Student: The site on this polymer-forming cytoskeletal protein mixes strands and loops, with greasy side chains among polar and charged ones. How does a minibinder cover the greasy parts while satisfying the backbone's hydrogen bonds?

The target sequence is MGKRTDFSKFDKIETVLQPGTVLDGTLKFKKPLKIRGNFSGEIDSEAVLYVDEGAEIKADINARIVIISGRVTGNVTASERIEILSGGKVRGDLIASKVRIADEVEFSGQCRMIKDPETLDIFSAGVDKLKEIARSI

The starting binder is GLKLIFKDENGKEIEVIRPDDDGINEEELEDYLKKFVKIKVKVNSPFTLIFKLGSKKYEATVEEDGSVKVRELN

Co-folded model of the target and the binder:
Amino acid sequence: MGKRTDFSKFDKIETVLQPGTVLDGTLKFKKPLKIRGNFSGEIDSEAVLYVDEGAEIKADINARIVIISGRVTGNVTASERIEILSGGKVRGDLIASKVRIADEVEFSGQCRMIKDPETLDIFSAGVDKLKEIARSI
Amino acid sequence: GLKLIFKDENGKEIEVIRPDDDGINEEELEDYLKKFVKIKVKVNSPFTLIFKLGSKKYEATVEEDGSVKVRELN
């Protein structure tokens, strides 16, 4: 009985900015953080950033891993990987060692992979080709 | 700018800090941010928010227990 609680108990390992938050500035964190509200400015981290469905981010993002189900406008740089999950909407450039883009994603921008032993030229690729490359990882 | 909005017990939104507010001191800002965090943030680990309020720039650090420390930057 107690193991079926509200969604917030499933999030207890990460800090969560709840729906209805509206923040503007520079956000820094070193442990997993999830945004369910609205944020603008800059995000700078060594950890995992989750952008949940319904969230709207207008920021340049630097993190280790960025997982996007909501809307992001701005450039996303991840030292390890970027995943755009179904329903995600991104406008801006993606820079990461690995990029995974699910079906039903709206992406507008360029994607550049770094530190891949099998170097890929992603600046000549369209959105469909980028999705194919991301899935093969 | 930072803009903080709280709700009273009836769910009515009350704005407590406006982006142009130069009149708030650090102690007042800590109190308001602590209330905001209690309502709008599930805190599991420390994080930092850097923002402008009026002509001043602030650093707010939120600790694991939800406490807030604010200092003016410059």
């Amino acid at each position: 009985m107690g193991k079926r609680t509200d969604f917030s108990k499933f999030d207890k390992i990460e800090t969560v900015l709840q729906p209805g938050t509206v923040l503007d500035g520079t956000l820094k964190f070193k442990k997993p953080l999830k945004i369910r509200g609205n944020f603008s400015g800059e995000i700078d981290s060594e950890a995992v950033l989750y952008v949940d469905e319904g969230a709207e981010i207008k920021a340049d993002i630097n993190a280790r891993i960025v997982i996007i189900s909501g809307r992001v406008t701005g450039n996303v740089t991840a030292s390890e990987r970027i995943e755009i999950l179904s329903g995600g909407k991104v406008r801006g450039d993606l820079i990461a060692s690995k990029v995974r883009i699910a079906d039903e994603v709206e992406f507008s921008g360029q994607c550049r992979m770094i530190k891949d032993p099998e170097t890929l030229d992603i600046f000549s690729a369209g959105v469909d080709k980028l999705k194919e490359i991301a899935r093969s990882i | 700018g930072l803009k903080l909005i709280f709700k009273d017990e009836n769910g009515k939104e009350i704005e407590v800090i406006r982006p142009d507010d130069d009149g708030i001191n650090e102690e007042e800002l800590e109190d308001y941010l602590k209330k905001f965090v209690k309502i709008k943030v599930k805190v599991n680990s420390p994080f930092t928010l850097i923002f402008k309020l009026g002509s001043k720039k602030y650093e707010a650090t939120v600790e694991e227990d939800g406490s807030v420390k604010v200092r003016e930057l410059n």

Tutor: Every structure and outcome here is computed, with no experiment behind it. Initially, the binder's 40–45 stretch follows target residues 12–19, while its third strand pairs with target T26 and K28. Each mutant is compared with the reference, the best binder so far.

Student: What happens with binder mutations K42S, V43A, N44F and L49F?

Tutor: They bring a large predicted loss. In the reference, K42 rests on target V16, N44 hydrogen-bonds to the target's backbone, and L49 touches target L23 and L27. The mutant has no reliable placement, so no single mutation can be blamed.

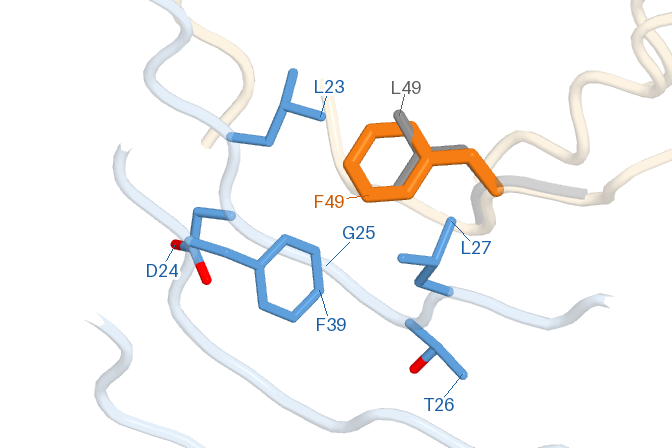
L49F near target L23, L27 and F39, with the old side chain gray, the new one orange and target residues blue. In every panel, a dashed line is a polar contact in that particular model; the text goes by what most predictions agree on, which may be fewer bonds.

Student: And V41H with S45Y?

Tutor: That ranks far worse, with no dependable binding arrangement. V41 lies against target L17, and S45 hydrogen-bonds to target T15. Histidine may be too polar for the first spot, or tyrosine too bulky for the second.

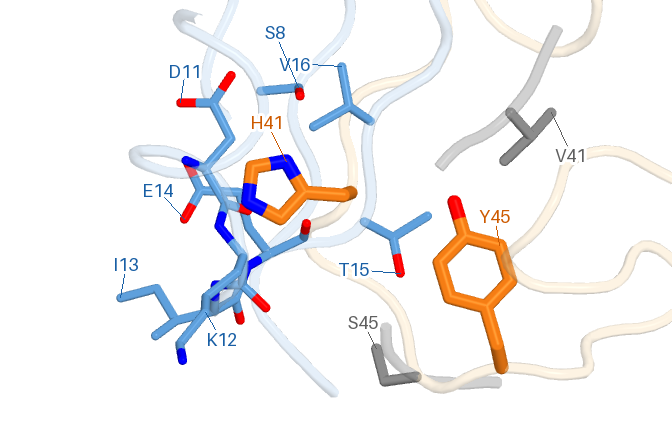
S45Y and V41H, overlaid on the reference pose, near target E14, T15 and V16.

Student: How about K42W and F47I?

Tutor: Predicted affinity falls sharply, and the binder's position becomes uncertain. F47 spans target T15, L27, F29 and L33, which isoleucine may be unable to cover. Tryptophan could also fit poorly against target V16.

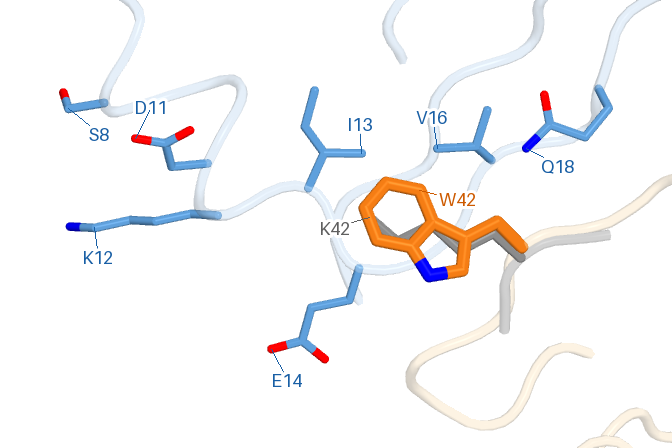
K42W near target E14, V16 and Q18.

Student: What do F36L and N44H do?

Tutor: They are expected to reduce affinity. Helix residue F36 touches target T21 and L23, whereas leucine keeps no lasting contact. H44 retains contact with target E14 and T15 but loses asparagine's hydrogen bonds to the backbone of target K12 and I13. Either loss could matter.

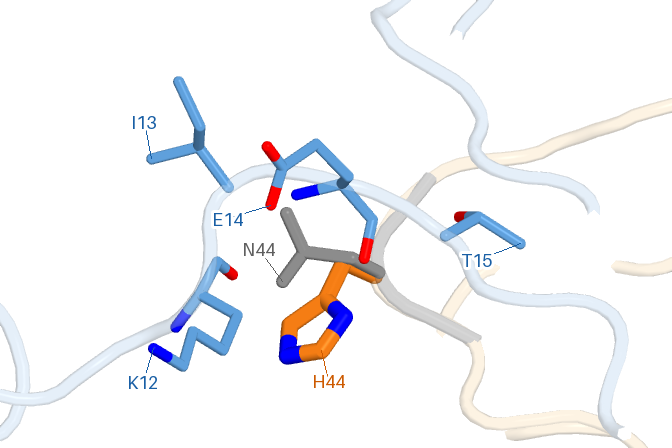
N44H beside target K12, I13, E14 and T15.

Student: Take V41R with N44S.

Tutor: This is a much poorer predicted binder, without a credible pose. Arginine puts a charge where valine meets the hydrophobic target L17, a plausible cost, though serine also shortens a hydrogen-bonding side chain.

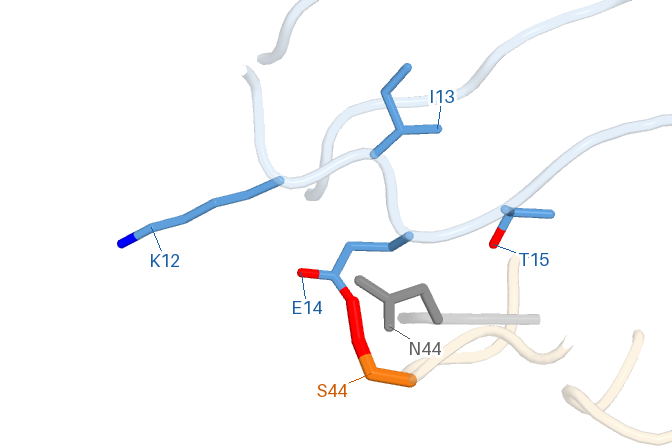
N44S beside target residues K12 through T15.

Student: And K40G with N44S?

Tutor: That is a predicted gain, and becomes the reference. G40 keeps the backbone pairing with target Q18, giving up lysine's contacts with target P19 and T21. S44 bonds to the backbone of target E14 instead of K12 and I13. Binder G1 and K3 now pair with target D24 and V22, though S45 loses a hydrogen bond to target T15. Serine is evidently acceptable here, which casts suspicion on V41R earlier.

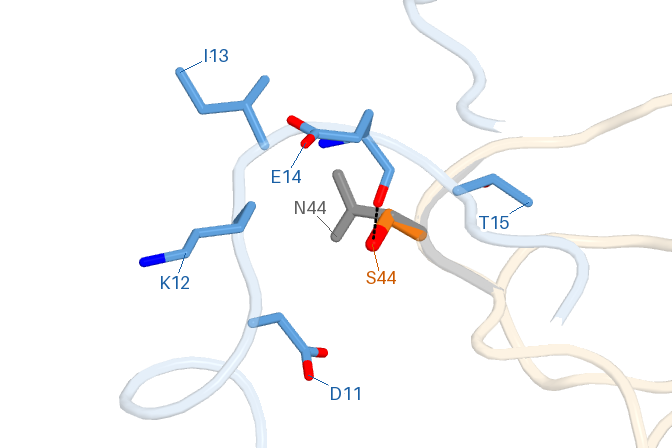
N44S alongside target residues D11 through T15.

Student: What about K42Y and L49R?

Tutor: They are predicted to diminish binding greatly, leaving the pose unresolved. L49 sits against target L27, where a charged arginine would probably be hard to bury. Tyrosine's effect at target V16 cannot be separated out.

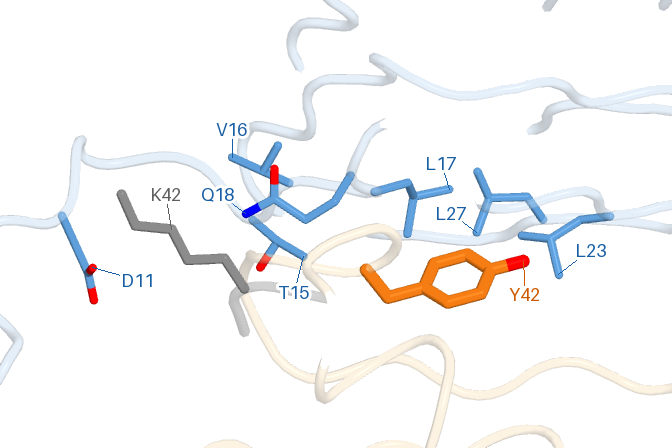
K42Y, overlaid on the reference pose, near target V16, L17 and Q18.

Student: How do L4Q, K42S, F47M and L49F fare?

Tutor: They rank far worse, and no convincing complex forms. The original residues touch target T21, V16, F29 and L27, among others. Methionine and phenylalanine are both greasy, so shape may matter, but the other mutations cloud that inference.

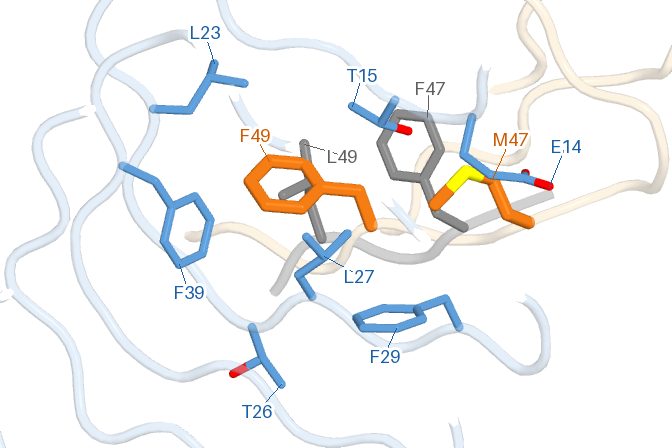
F47M and L49F near target L23, L27 and F29.

Student: And G1K with F47Q?

Tutor: Expected affinity drops steeply, with no trustworthy pose. G1 pairs with target D24 through its backbone, which lysine could in principle do too. I suspect the polar glutamine more, since it replaces a ring resting on target L27 and F29.

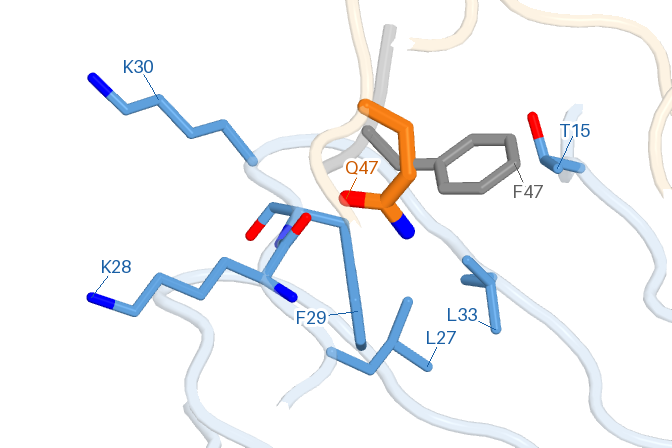
F47Q, overlaid on the reference pose, near target L27, F29 and L33.

Student: What comes of F36L, V41F, K42Y and I50L?

Tutor: A large predicted loss, with a shifted pose. F41 reaches target L23 as well as L17, Y42 keeps its hold on target V16, and L50 adds packing on target T26. But L36 lets go of target T21 and L23. The added contacts apparently fail to compensate.

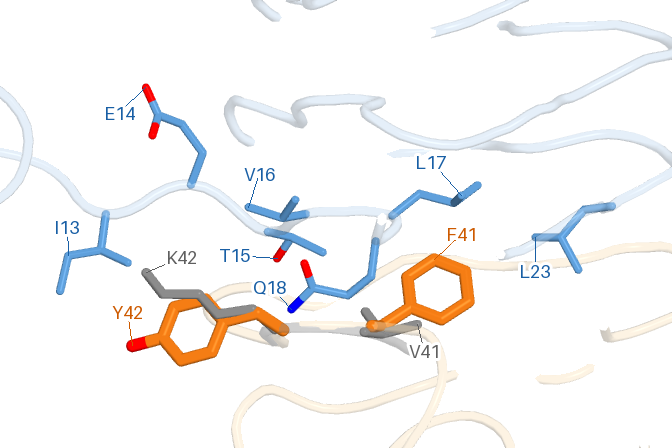
K42Y and V41F near target V16, L17 and L23.

Student: How about F6H and V43T?

Tutor: Predicted binding is essentially unchanged, so the reference stays. H6 loses a faint contact with target P19, while T43 turns a graze of target T15 into packing and a hydrogen bond. Binder S44 and S45 lose their backbone bonds to that threonine and gain contacts with target E14, so the loop seems merely to trade interactions.

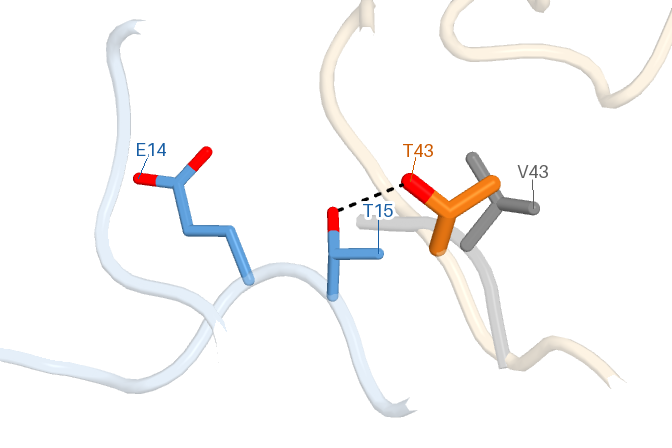
V43T beside target E14 and T15.

Student: And K3R with S44P?

Tutor: The mutant ranks far worse and cannot be placed reliably. K3 pairs with target V22, and S44 bonds to target E14 and T15. Proline has neither a hydroxyl nor a backbone NH and constrains the loop, making it the likelier cause.

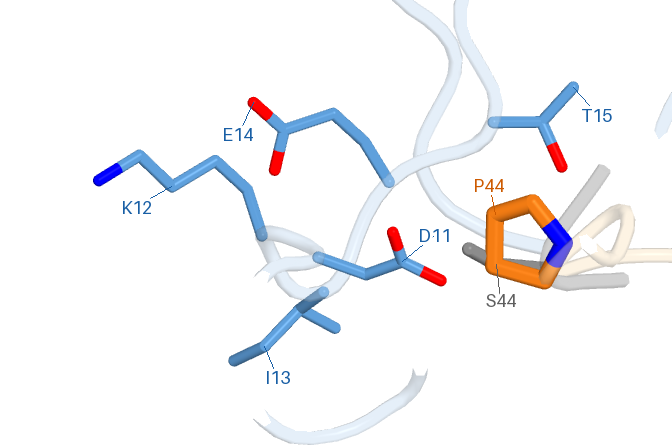
S44P, overlaid on the reference pose, near target I13, E14 and T15.

Student: What do F47L and L49D do?

Tutor: They are expected to reduce affinity severely, and no clear pose survives. Both original residues contact target L27. A smaller side chain plus a carboxylate probably makes a poor cover for that hydrophobic surface.

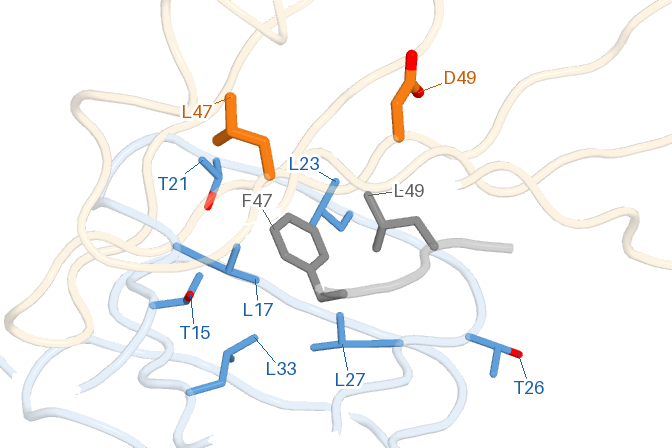
F47L and L49D, overlaid on the reference pose, near target L23, L27 and L33.

Student: Take L4F with F47M.

Tutor: That gives a much poorer predicted binder, again with its placement in doubt. Flexible methionine may not reproduce the ring's fit against target T15, L27 and F29, or F4 may crowd target T21.

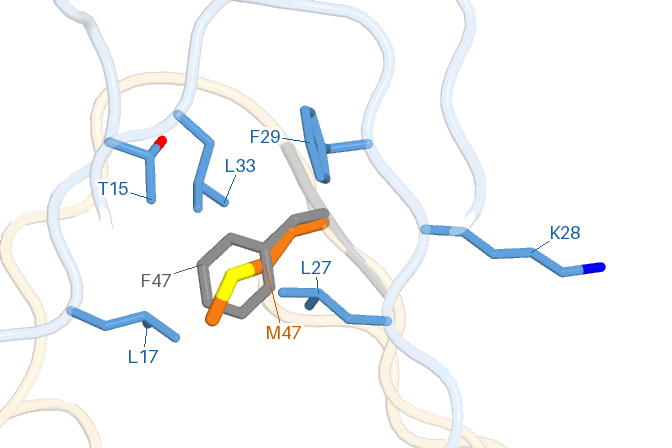
F47M near target T15, L27, F29 and L33.

Student: How do P19D, L33F, P46S and E72R fare?

Tutor: They are predicted to boost binding, and all carry forward. Binder positions 19 and 72 have no steady target contact before or after, F33 newly grazes target L23, and S46, like the proline, only brushes target F29. Elsewhere the first strand changes register: K3 pairs with target D24 and I5 with target V22, while G1 and L4 lose their contacts. L49 also regains target L23. The benefit may be indirect, and cannot be assigned to one mutation.

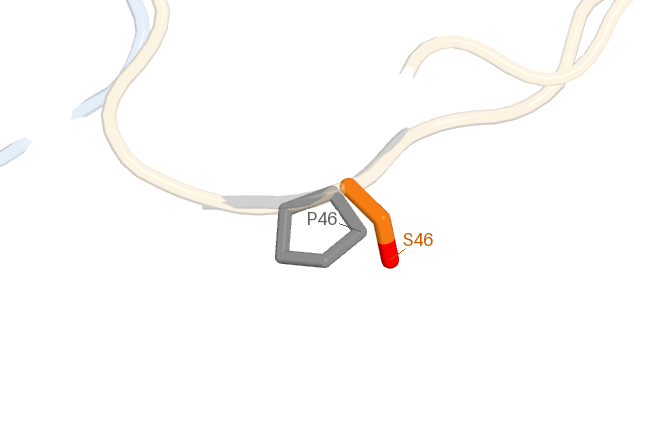
P46S, with no target residue close enough to be drawn.

Student: And I5A with F6A?

Tutor: This ranks better and becomes the reference. A5 keeps isoleucine's backbone pairing and packing with target V22, and A6 skims target G20 and T21 as phenylalanine does. The contacts don't explain the gain, but bulk seems unnecessary here.

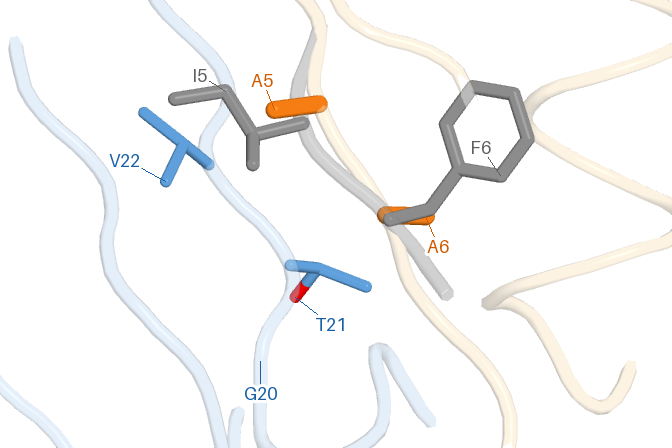
I5A and F6A beside target G20, T21 and V22.

Student: What about F36L, K42R, F47I and I50V?

Tutor: The predicted loss is large. L36 only grazes target L23, and I47 keeps target T15 but loses L27 and L33. R42 and V50 retain their backbone bonds yet stop packing on target V16 and K28, respectively. Binder K3 also unpairs from target D24. Despite new contacts elsewhere, thinner packing is the probable explanation.

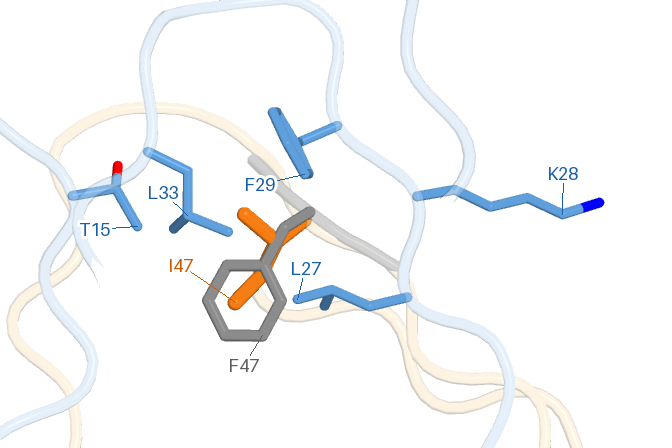
F47I near target T15, L27 and L33.

Student: And F36I, K42E, S44H and F47D?

Tutor: These rank far worse, with no well-defined complex. The rings that cover target L23 and L27 are gone, and aspartate brings charge to a greasy patch. The mutations facing target V16 and E14 may contribute too.

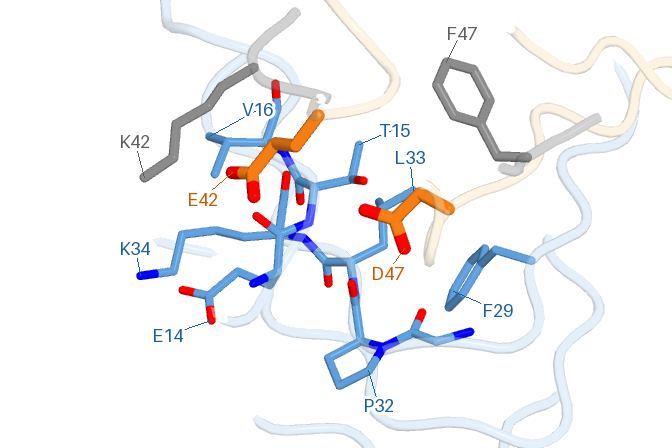
F47D and K42E, overlaid on the reference pose, near target V16, F29 and L33.

Student: Which design is best overall?

Tutor: The one carrying I5A, F6A, P19D, L33F, K40G, N44S, P46S and E72R. It ranks far better than the start, with a confidently predicted interface.

Its sequence is GLKLAAKDENGKEIEVIRDDDDGINEEELEDYFKKFVKIGVKVSSSFTLIFKLGSKKYEATVEEDGSVKVRRLN

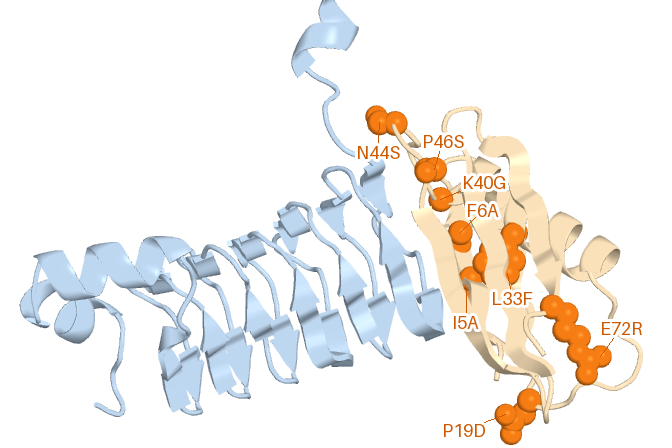
The final complex, with the target pale blue, the binder pale orange and side chains differing from the start as orange spheres.

Student: So what does this target want from a binder?

Tutor: The predictions favor backbone pairing combined with fitted hydrophobic packing. Binder K3 and A5 pair with target D24 and V22, G40 and K42 with target Q18 and V16, and T48 and I50 with target K28 and T26.

For packing, they favor aromatic F36 against target T21 and L23, aromatic F47 against target T15, L27 and L33, and aliphatic V41 and L49 against target L17 and L23/L27, respectively. K42 and I50 add packing on target V16 and K28. Small polar serines suit binder positions 44 and 45 near target E14 and T15, and small residues suffice at 5, 6 and 40.

They disfavor losing either of those rings, placing charge at binder positions 41, 47 or 49, and putting proline at 44. Since every mutant combines mutations, these preferences remain inferences.